Scientist: Which surface does this minibinder cover on the RNA-directed DNA polymerase from mobile element jockey-like, of Stichopus japonicus?

The target is: MMKNRSLSFWKQSPTTKVQYRRFIHWGHSCPSYHSVKLLGVYLDETLNLKHHISMKARASALAMFNLKKIRKYLDKSTCLKIANAKIFSHMDYCNGLFINLPASTLHPLQRIQNYTAKIILGRSKYDSASAALKELHILPVNVRAEYKILLLVYKCIHNSAPAYLSELLEIKTPGRSTRSSKGILLKVPFTRRKCFAGRSFSVTGPRLWNALPVDTRNSKTIRTFKAALKTHLFKKSFL

The starting binder, 75 residues long, is: SPDVRELARLKRRRVRSIARAFPGASPEEQAELRTRNNNNLVSVYIIVQDSEDPEDRAALAEALDELVATHEAMR

The predicted pose of the binder on its target:
């Protein structure tokens, strides 16, 4: 029942379209290159994802302005649940593809996440976004992508991912005198900088993994790994 | 679904192009070609994992197995 009523509320209206256009107008939002939309993803040849992010930012912004209209009727907990379902869901869909994209490419999504956090807390658009995200325990867009990739790395190491992914990772041979108190480390392959390969799972995954605290890397289950990883990424982002 | 078939076709074309270049490449170039193919496989896997439609997920998983077979043939 609630789903059908929510759908009619969330469809676009002329007022919401005007607010969206004003919100994005000062920045160029036109797609730079041709891409193909498949399964809700706008895929370009280099996986720069600029078109995809522009389209997801558009959808997220429209949903955000709809939430703003009803904010005064909601408590904070309910508002956050709606934001997760209707706004952040657009940012999270296939966000493992966002790994290591430039902050400038991700900025349209980060703007919307920032403003949504302030709406939930009843703050003005001029108040600190970082403080709002911290209070709500909302990880920045790029960090949410890192979380997704690190989960995949963990699964690969623990034989819970398909073999063709696990084969892309190479466990680093322990040094001559070192002991395994540091846990499993991964080789970081050589790559040319600033190229498509430098953002690949086989390069970025190991780099992010090796940078984790040893206690996080040594988590015995995926559940404890998820909890430790969220704590680590929160500290890295806000403290 | 038509989207699944089109995605598989696009990725298959990319993998085949890489596989064609692979035998004549230097070892350094071969490493780069394998890394590029990595992104094809990982990108499909990410889309498969986030797909909410079970039929699309199953069809994508099958297409991914074809891509993996082509990737393994790059030996």
């Amino acid at each position: 029942m609630m789903k059908n009523r929510s759908l009619s509320f969330w469809k676009q209206s002329p007022t919401t379209k005007v607010q969206y256009r004003r919100f994005i107008h000062w920045g160029h939002s036109c797609p730079s290159y041709h891409s193909v939309k498949l399964l809700g993803v706008y895929l370009d040849e280099t996986l720069n994802l600029k078109h995809h992010i522009s389209m997801k930012a558009r959808a997220s912004a429209l949903a955000m302005f709809n939430l703003k209209k009803i904010r005064k009727y909601l408590d904070k907990s309910t508002c956050l649940k709606i934001a997760n379902a209707k706004i952040f869901s657009h940012m999270d869909y296939c966000n493992g593809l966002f790994i290591n994209l430039p902050a400038s490419t991700l900025h349209p999504l980060q703007r919307i996440q920032n403003y949504t956090a302030k709406i939930i807390l009843g703050r003005s658009k001029y108040d600190s976004a970082s403080a709002a995200l911290k209070e709500l325990h909302i990880l920045p867009v790029n960090v949410r992508a890192e979380y997704k990739i690190l989960l995949l790395v963990y699964k690969c190491i623990h034989n819970s991912a398909p073999a063709y992914l696990s084969e892309l990772l190479e466990i680093k041979t322990p040094g001559r005198s070192t002991r395994s108190s540091k846990g499993i480390l991964l080789k970081v392959p050589f790559t040319r900088r600033k190229c498509f390969a430098g953002r690949s799972f086989s390069v970025t995954g190991p780099r992010l993994w090796n940078a984790l605290p040893v206690d996080t890397r040594n988590s015995k289950t995926i559940r404890t790994f998820k909890a430790a990883l969220k704590t680590h990424l929160f500290k890295k982002s806000f403290l | 679904s038509p989207d699944v078939r089109e995605l598989a076709r696009l990725k298959r074309r990319r993998v085949r192009s890489i596989a064609r270049a692979f035998p004549g490449a230097s070892p350094e170039e071969q490493a780069e070609l394998r890394t590029r193919n990595n992104n094809n496989l990982v990108s499909v896997y990410i889309i498969v994992q986030d797909s909410e439609d079970p039929e699309d997920r199953a069809a994508l998983a099958e297409a991914l197995d074809e891509l993996v077979a082509t990737h393994e043939a790059m030996r």

Colleague: A largely helical surface. Binder helix 2 lies across target Leu152, Leu165 and Phe201, while helix 1 meets target Leu38 and helix 3 meets target Tyr164. All structures and outcomes here are computed, not measured.

Scientist: What does the replacement Y45I do in helix 2?

Colleague: Predicted affinity decreases sharply. Binder Tyr45 rests against target Leu152, Pro162 and Leu165, whereas the variant cannot be placed reliably. A shorter, branched side chain probably fills that hydrophobic patch poorly.

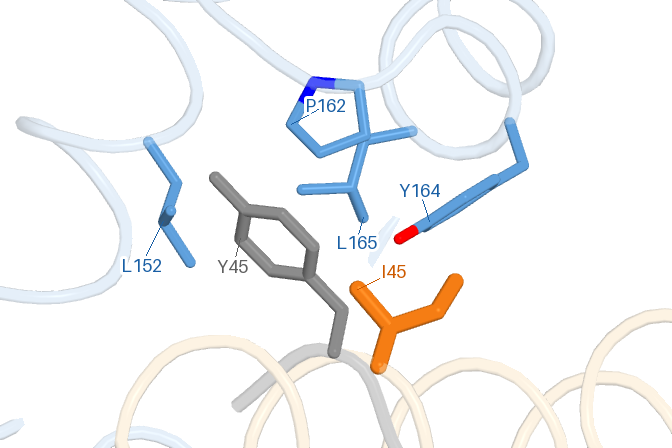
Y45I, with the old side chain gray, the new one orange, and target Leu152, Pro162 and Leu165 blue. These views use one predicted model apiece and draw its polar contacts as dashes; the text goes by what most predictions agree on, which may be fewer bonds.

Scientist: And E28H, in the same helix?

Colleague: It is predicted to be harmless, with no real gain. Binder Glu28 has no consistent partner. Histidine reaches target Arg192, but binder Leu41 loses target Tyr164. The start remains the current lead.

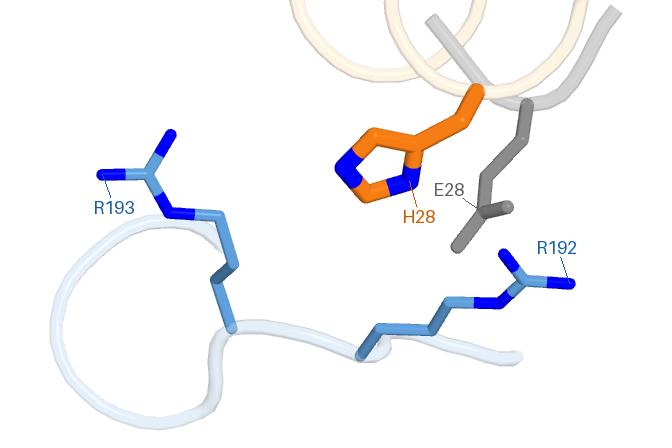
E28H near target Arg192 and Arg193, with the old binder overlaid on the new pose.

Scientist: What about E28I, V42E and L64I together?

Colleague: That variant ranks far worse and has no dependable pose. In the current lead, binder Val42 touches target Phe201, and binder Leu64 touches target Tyr164. Burying a charge at position 42 could be costly, though the replacements aren't separated.

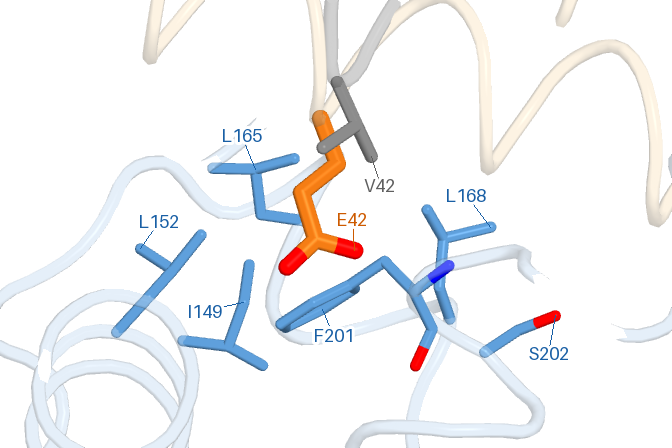
V42E overlaid on the earlier pose, near target Leu152, Leu165 and Phe201.

Scientist: How does Y45F fare?

Colleague: It is expected to reduce affinity. Phenylalanine keeps the ring that meets target Leu152, Pro162 and Leu165, yet the binder's placement becomes uncertain. The hydroxyl may matter, although no modelled hydrogen bond explains why.

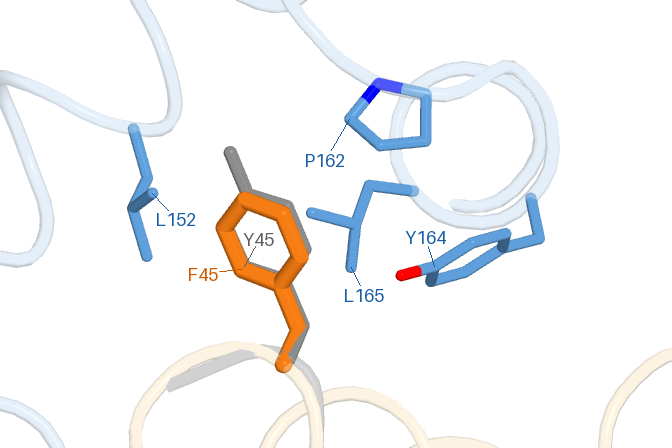
Y45F beside target Leu152, Pro162, Tyr164 and Leu165.

Scientist: Suppose helix 2 takes E32Y, N39L and Y45P.

Colleague: The set is predicted to be very harmful, and no convincing pose emerges. Originally, binder Glu32 grazes target Arg192, and binder Asn39 meets target Phe196 and Ser200. Proline removes the aromatic ring and may distort the helix, but any of the three could contribute.

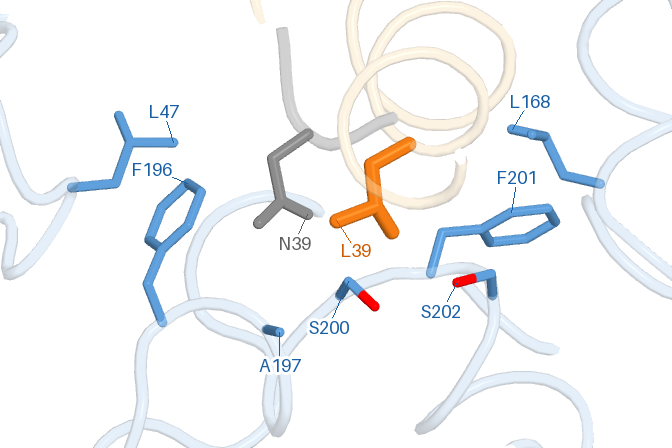
N39L overlaid on the earlier pose, near target Phe196, Ser200 and Phe201.

Scientist: And D3E, L7Q and Y45R?

Colleague: Predicted affinity decreases greatly, with no reliable placement. In helix 1 of the current lead, Asp3 and Leu7 touch target Leu38, and the aspartate hydrogen-bonds to target Leu39's backbone. Glutamine and arginine plausibly bring too much polarity to hydrophobic contacts.

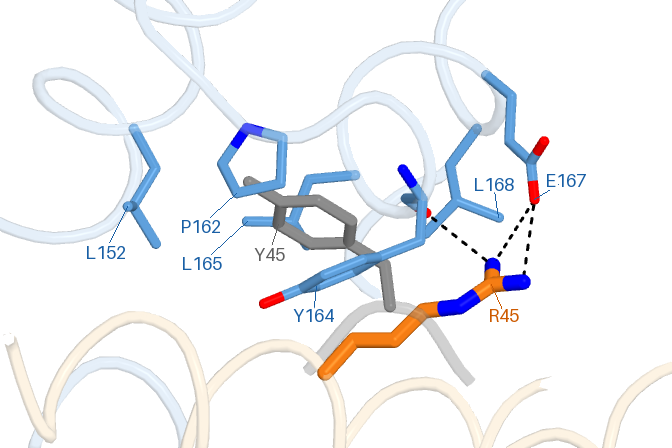
Y45R among target Leu152, Pro162, Leu165 and Glu167.

Scientist: What happens with H71R, in helix 3?

Colleague: Predicted affinity increases greatly, and this becomes the current lead. Binder His71 has no stable contact, while the longer, positive arginine forms a salt bridge with target Glu167. That pairing probably helps, though the pose also shifts, and helix 1 gives up some packing on target Leu38 and Leu39.

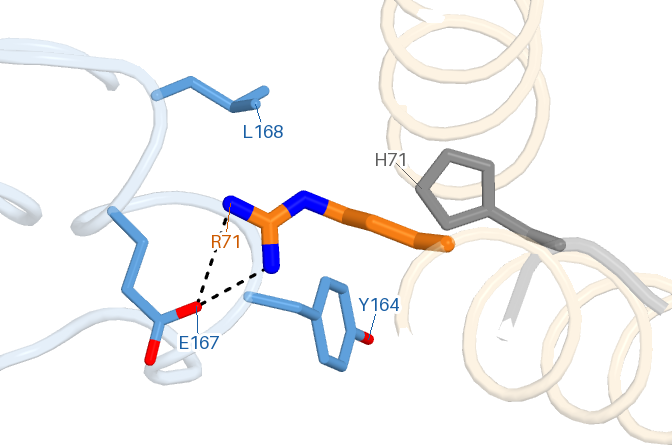
H71R near target Tyr164, Glu167 and Leu168, with the old binder overlaid on the new pose.

Scientist: What does adding R36I in helix 2 do?

Colleague: It ranks better and is carried forward. Binder Arg36 lies against target Val41, whereas isoleucine only brushes Val41 and Glu45, so the benefit may be indirect. In a shifted pose, binder Asn39 hydrogen-bonds to target Phe201's backbone, and binder Ile46 trades target Cys94, Gly96 and Leu97 for Leu152.

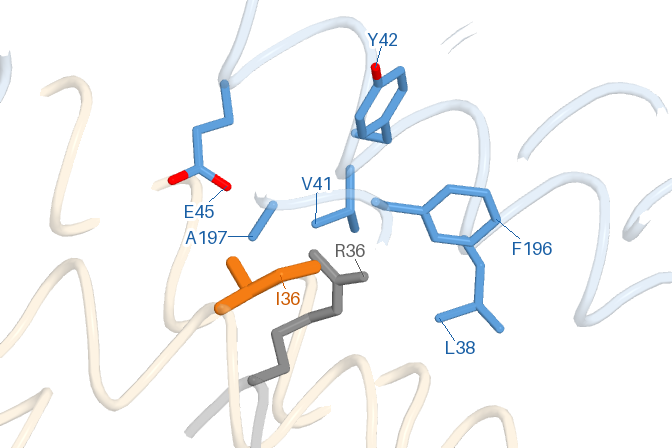
R36I near target Val41, Glu45 and Phe196.

Scientist: How about D3N, I36V and L64F?

Colleague: Together they rank far worse. Binder Asp3 now forms a salt bridge with target Lys56, which asparagine exchanges for contacts with target Asn48, His51 and His52. Binder Val36 skims target Phe196, and binder Phe64 engages target Tyr164 more fully while binder Val68 loses it. The lost contacts may outweigh the new ones.

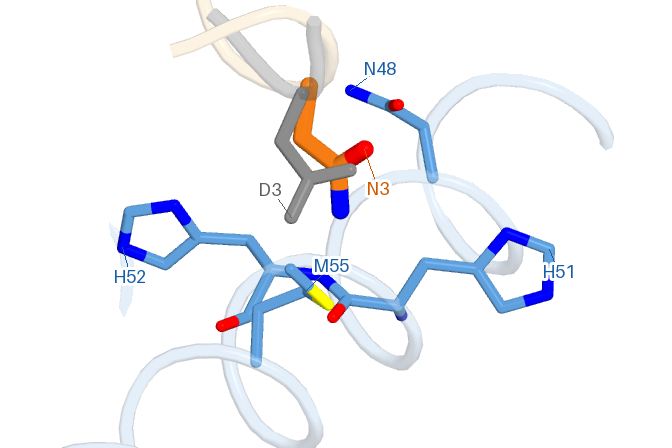
D3N near target Asn48, His51 and His52, with the old binder overlaid on the new pose.

Scientist: And V68M, in helix 3?

Colleague: It is predicted to be harmful. Both side chains touch target Tyr164. Elsewhere, binder Asp3 gains a backbone hydrogen bond to target Asn48, and binder Arg14 loses its packing against target Glu45. Compact valine may simply fit more easily.

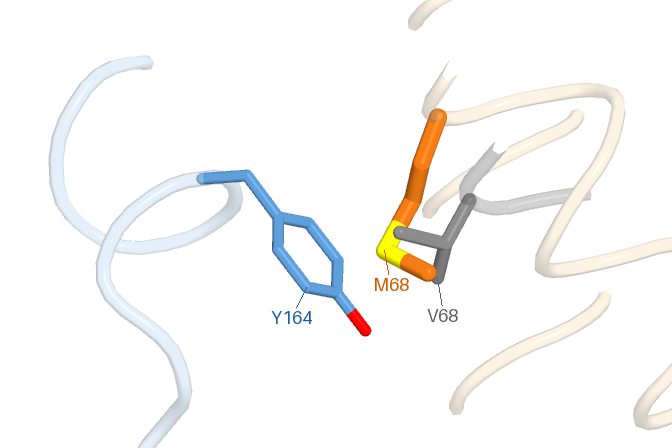
V68M beside target Tyr164.

Scientist: What comes of E28D?

Colleague: Predicted affinity is essentially unchanged, so the current lead stays. Aspartate just grazes target Trp26, where glutamate has no lasting contact, which suggests a peripheral position.

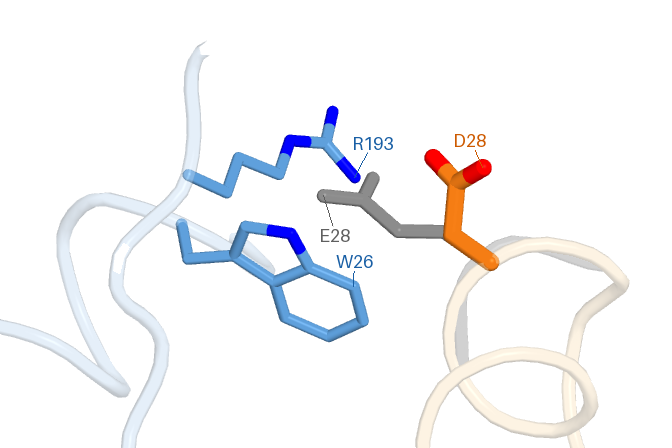
E28D near target Trp26 and Arg193.

Scientist: Take D3Y, Y45F and V68A together.

Colleague: They are expected to reduce affinity substantially. As the pose shifts, binder Tyr3 meets target His51 and His52 in place of the Lys56 salt bridge, and binder Ala68 loses hold of target Tyr164. Binder Phe45 retains the tyrosine's partners, so contacts alone don't reveal its share.

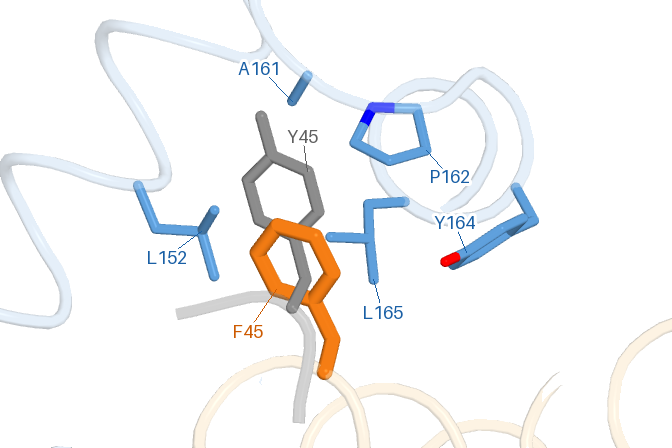
Y45F among target Leu152, Ala161, Pro162 and Leu165.

Scientist: What about V42K alone?

Colleague: It ranks far worse. Lysine still touches target Phe201, and binder Glu28 even gains a salt bridge with target Arg192. The likely cost is a charge in hydrophobic surroundings, which also fits the variant containing V42E.

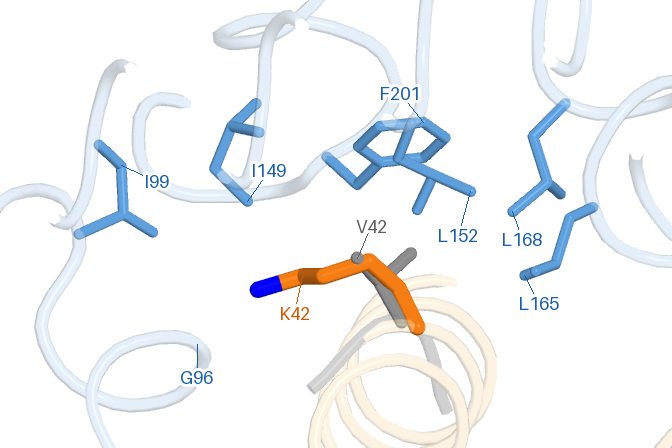
V42K among target Ile149, Leu152, Leu165 and Phe201.

Scientist: And L33V, in helix 2?

Colleague: Predicted affinity decreases steeply. Binder Leu33 sits against target Leu38, but valine meets target Phe23 and Ile24 in a different pose. Leucine's reach, or its greater preference for helices, may support the current lead's arrangement.

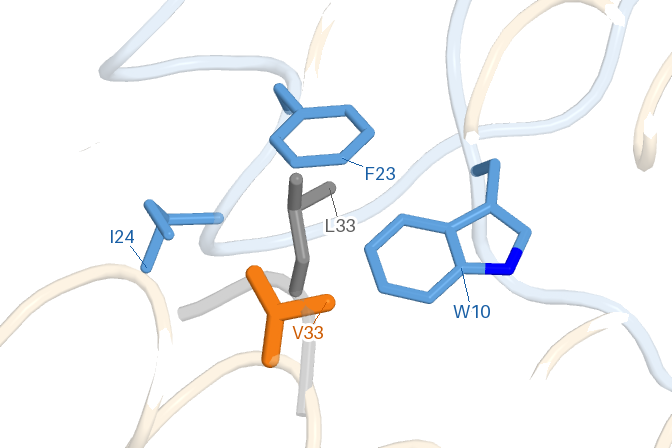
L33V near target Trp10, Phe23 and Ile24, with the old binder overlaid on the new pose.

Scientist: How do D3S, E32Q and L64M fare?

Colleague: The variant ranks worse. Binder Ser3 hydrogen-bonds to target His52 instead of pairing with Lys56. Binder Gln32 keeps target Phe196 but loses Cys195, and binder Met64 lies more fully against target Tyr164. Losing the salt bridge is one possible cause, though it isn't isolated.

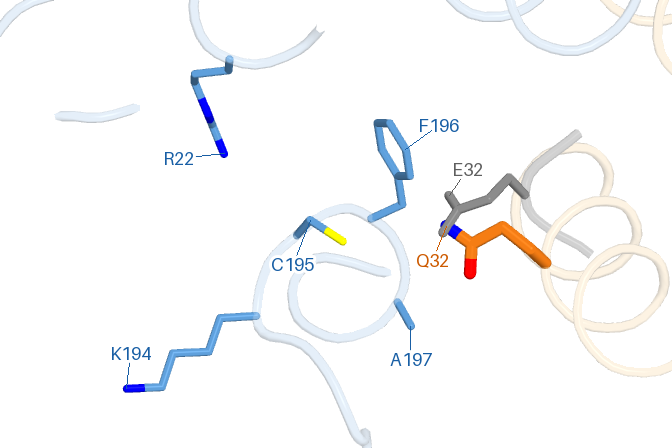
E32Q near target Cys195 and Phe196.

Scientist: What of R14S, Y45T and L64F?

Colleague: That combination is predicted to be strongly harmful. Binder Arg14's salt bridge with target Asp44 disappears, leaving serine brushing target Val41. Binder Thr45 hydrogen-bonds to target Tyr164 and keeps Leu165, but loses Leu152 and Pro162. The pose shifts, and binder Phe64 again meets target Tyr164 as binder Val68 leaves it. Several losses probably add up.

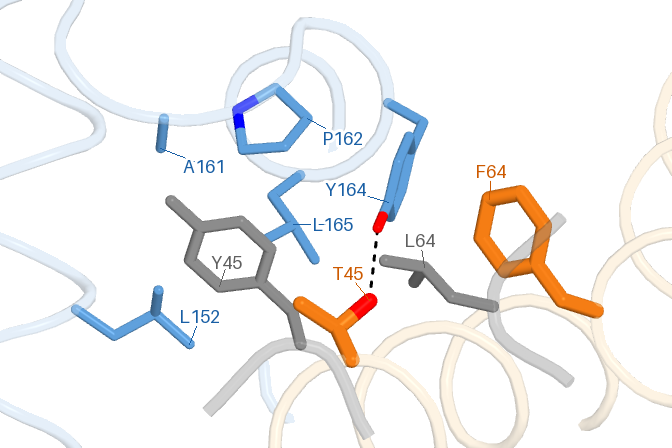
Y45T and L64F near target Leu152, Pro162, Tyr164 and Leu165.

Scientist: And L7I, E28Q and L41M?

Colleague: They are expected to enhance affinity, and all are kept. Binder Leu7 touches target Cys94, while isoleucine also reaches His52 and Leu97. Binder Gln28 has no regular partner, and binder Met41 keeps leucine's contact with target Tyr164. Binder Thr35 and Ile46 gain target Phe196 and Gly96, respectively. Broader packing may explain the gain, but no single replacement can take the credit.

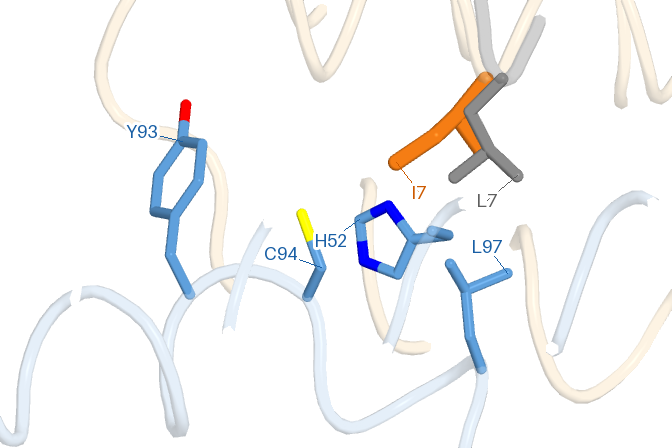
L7I near target His52, Tyr93, Cys94 and Leu97.

Scientist: Which design ranks best overall?

Colleague: The one carrying L7I, E28Q, R36I, L41M and H71R. It ranks far better than the start, and its interface is predicted with confidence.

Its sequence is: SPDVREIARLKRRRVRSIARAFPGASPQEQAELRTINNNNMVSVYIIVQDSEDPEDRAALAEALDELVATREAMR

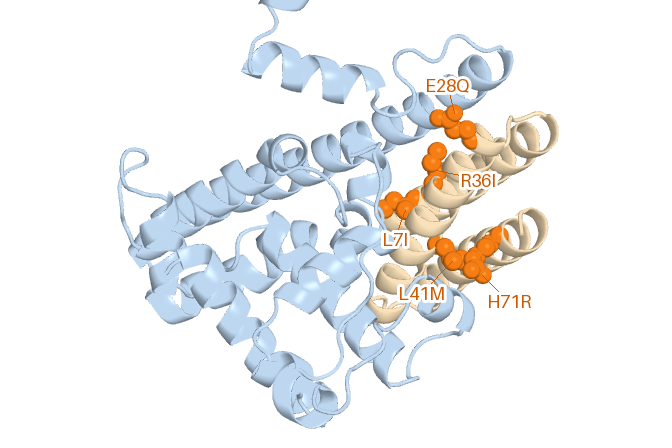
The final complex, with the target pale blue, the binder pale orange and side chains that differ from the start as orange spheres.

Scientist: So what does this target want from a binder?

Colleague: The predictions favor a hydrophobic centre on helix 2: tyrosine at 45 against target Leu152, Pro162 and Leu165, valine at 42 against target Phe201, and isoleucine at 46 against target Leu152. Further along, they favor leucine at 33 and isoleucine over arginine at 36. Binder Met41, Leu64 and a compact Val68 cover target Tyr164, while binder Ile7 covers target Cys94 and Leu97.

Around that centre they favor complementary charges, most clearly arginine at 71 facing target Glu167. Binder Asp3 and Asp50 also pair with target Lys56 and Lys148, respectively, whereas position 28 tolerates varied side chains. The predictions argue against a charge at 42, valine at 33, methionine at 68, and giving up the tyrosine at 45, even for phenylalanine.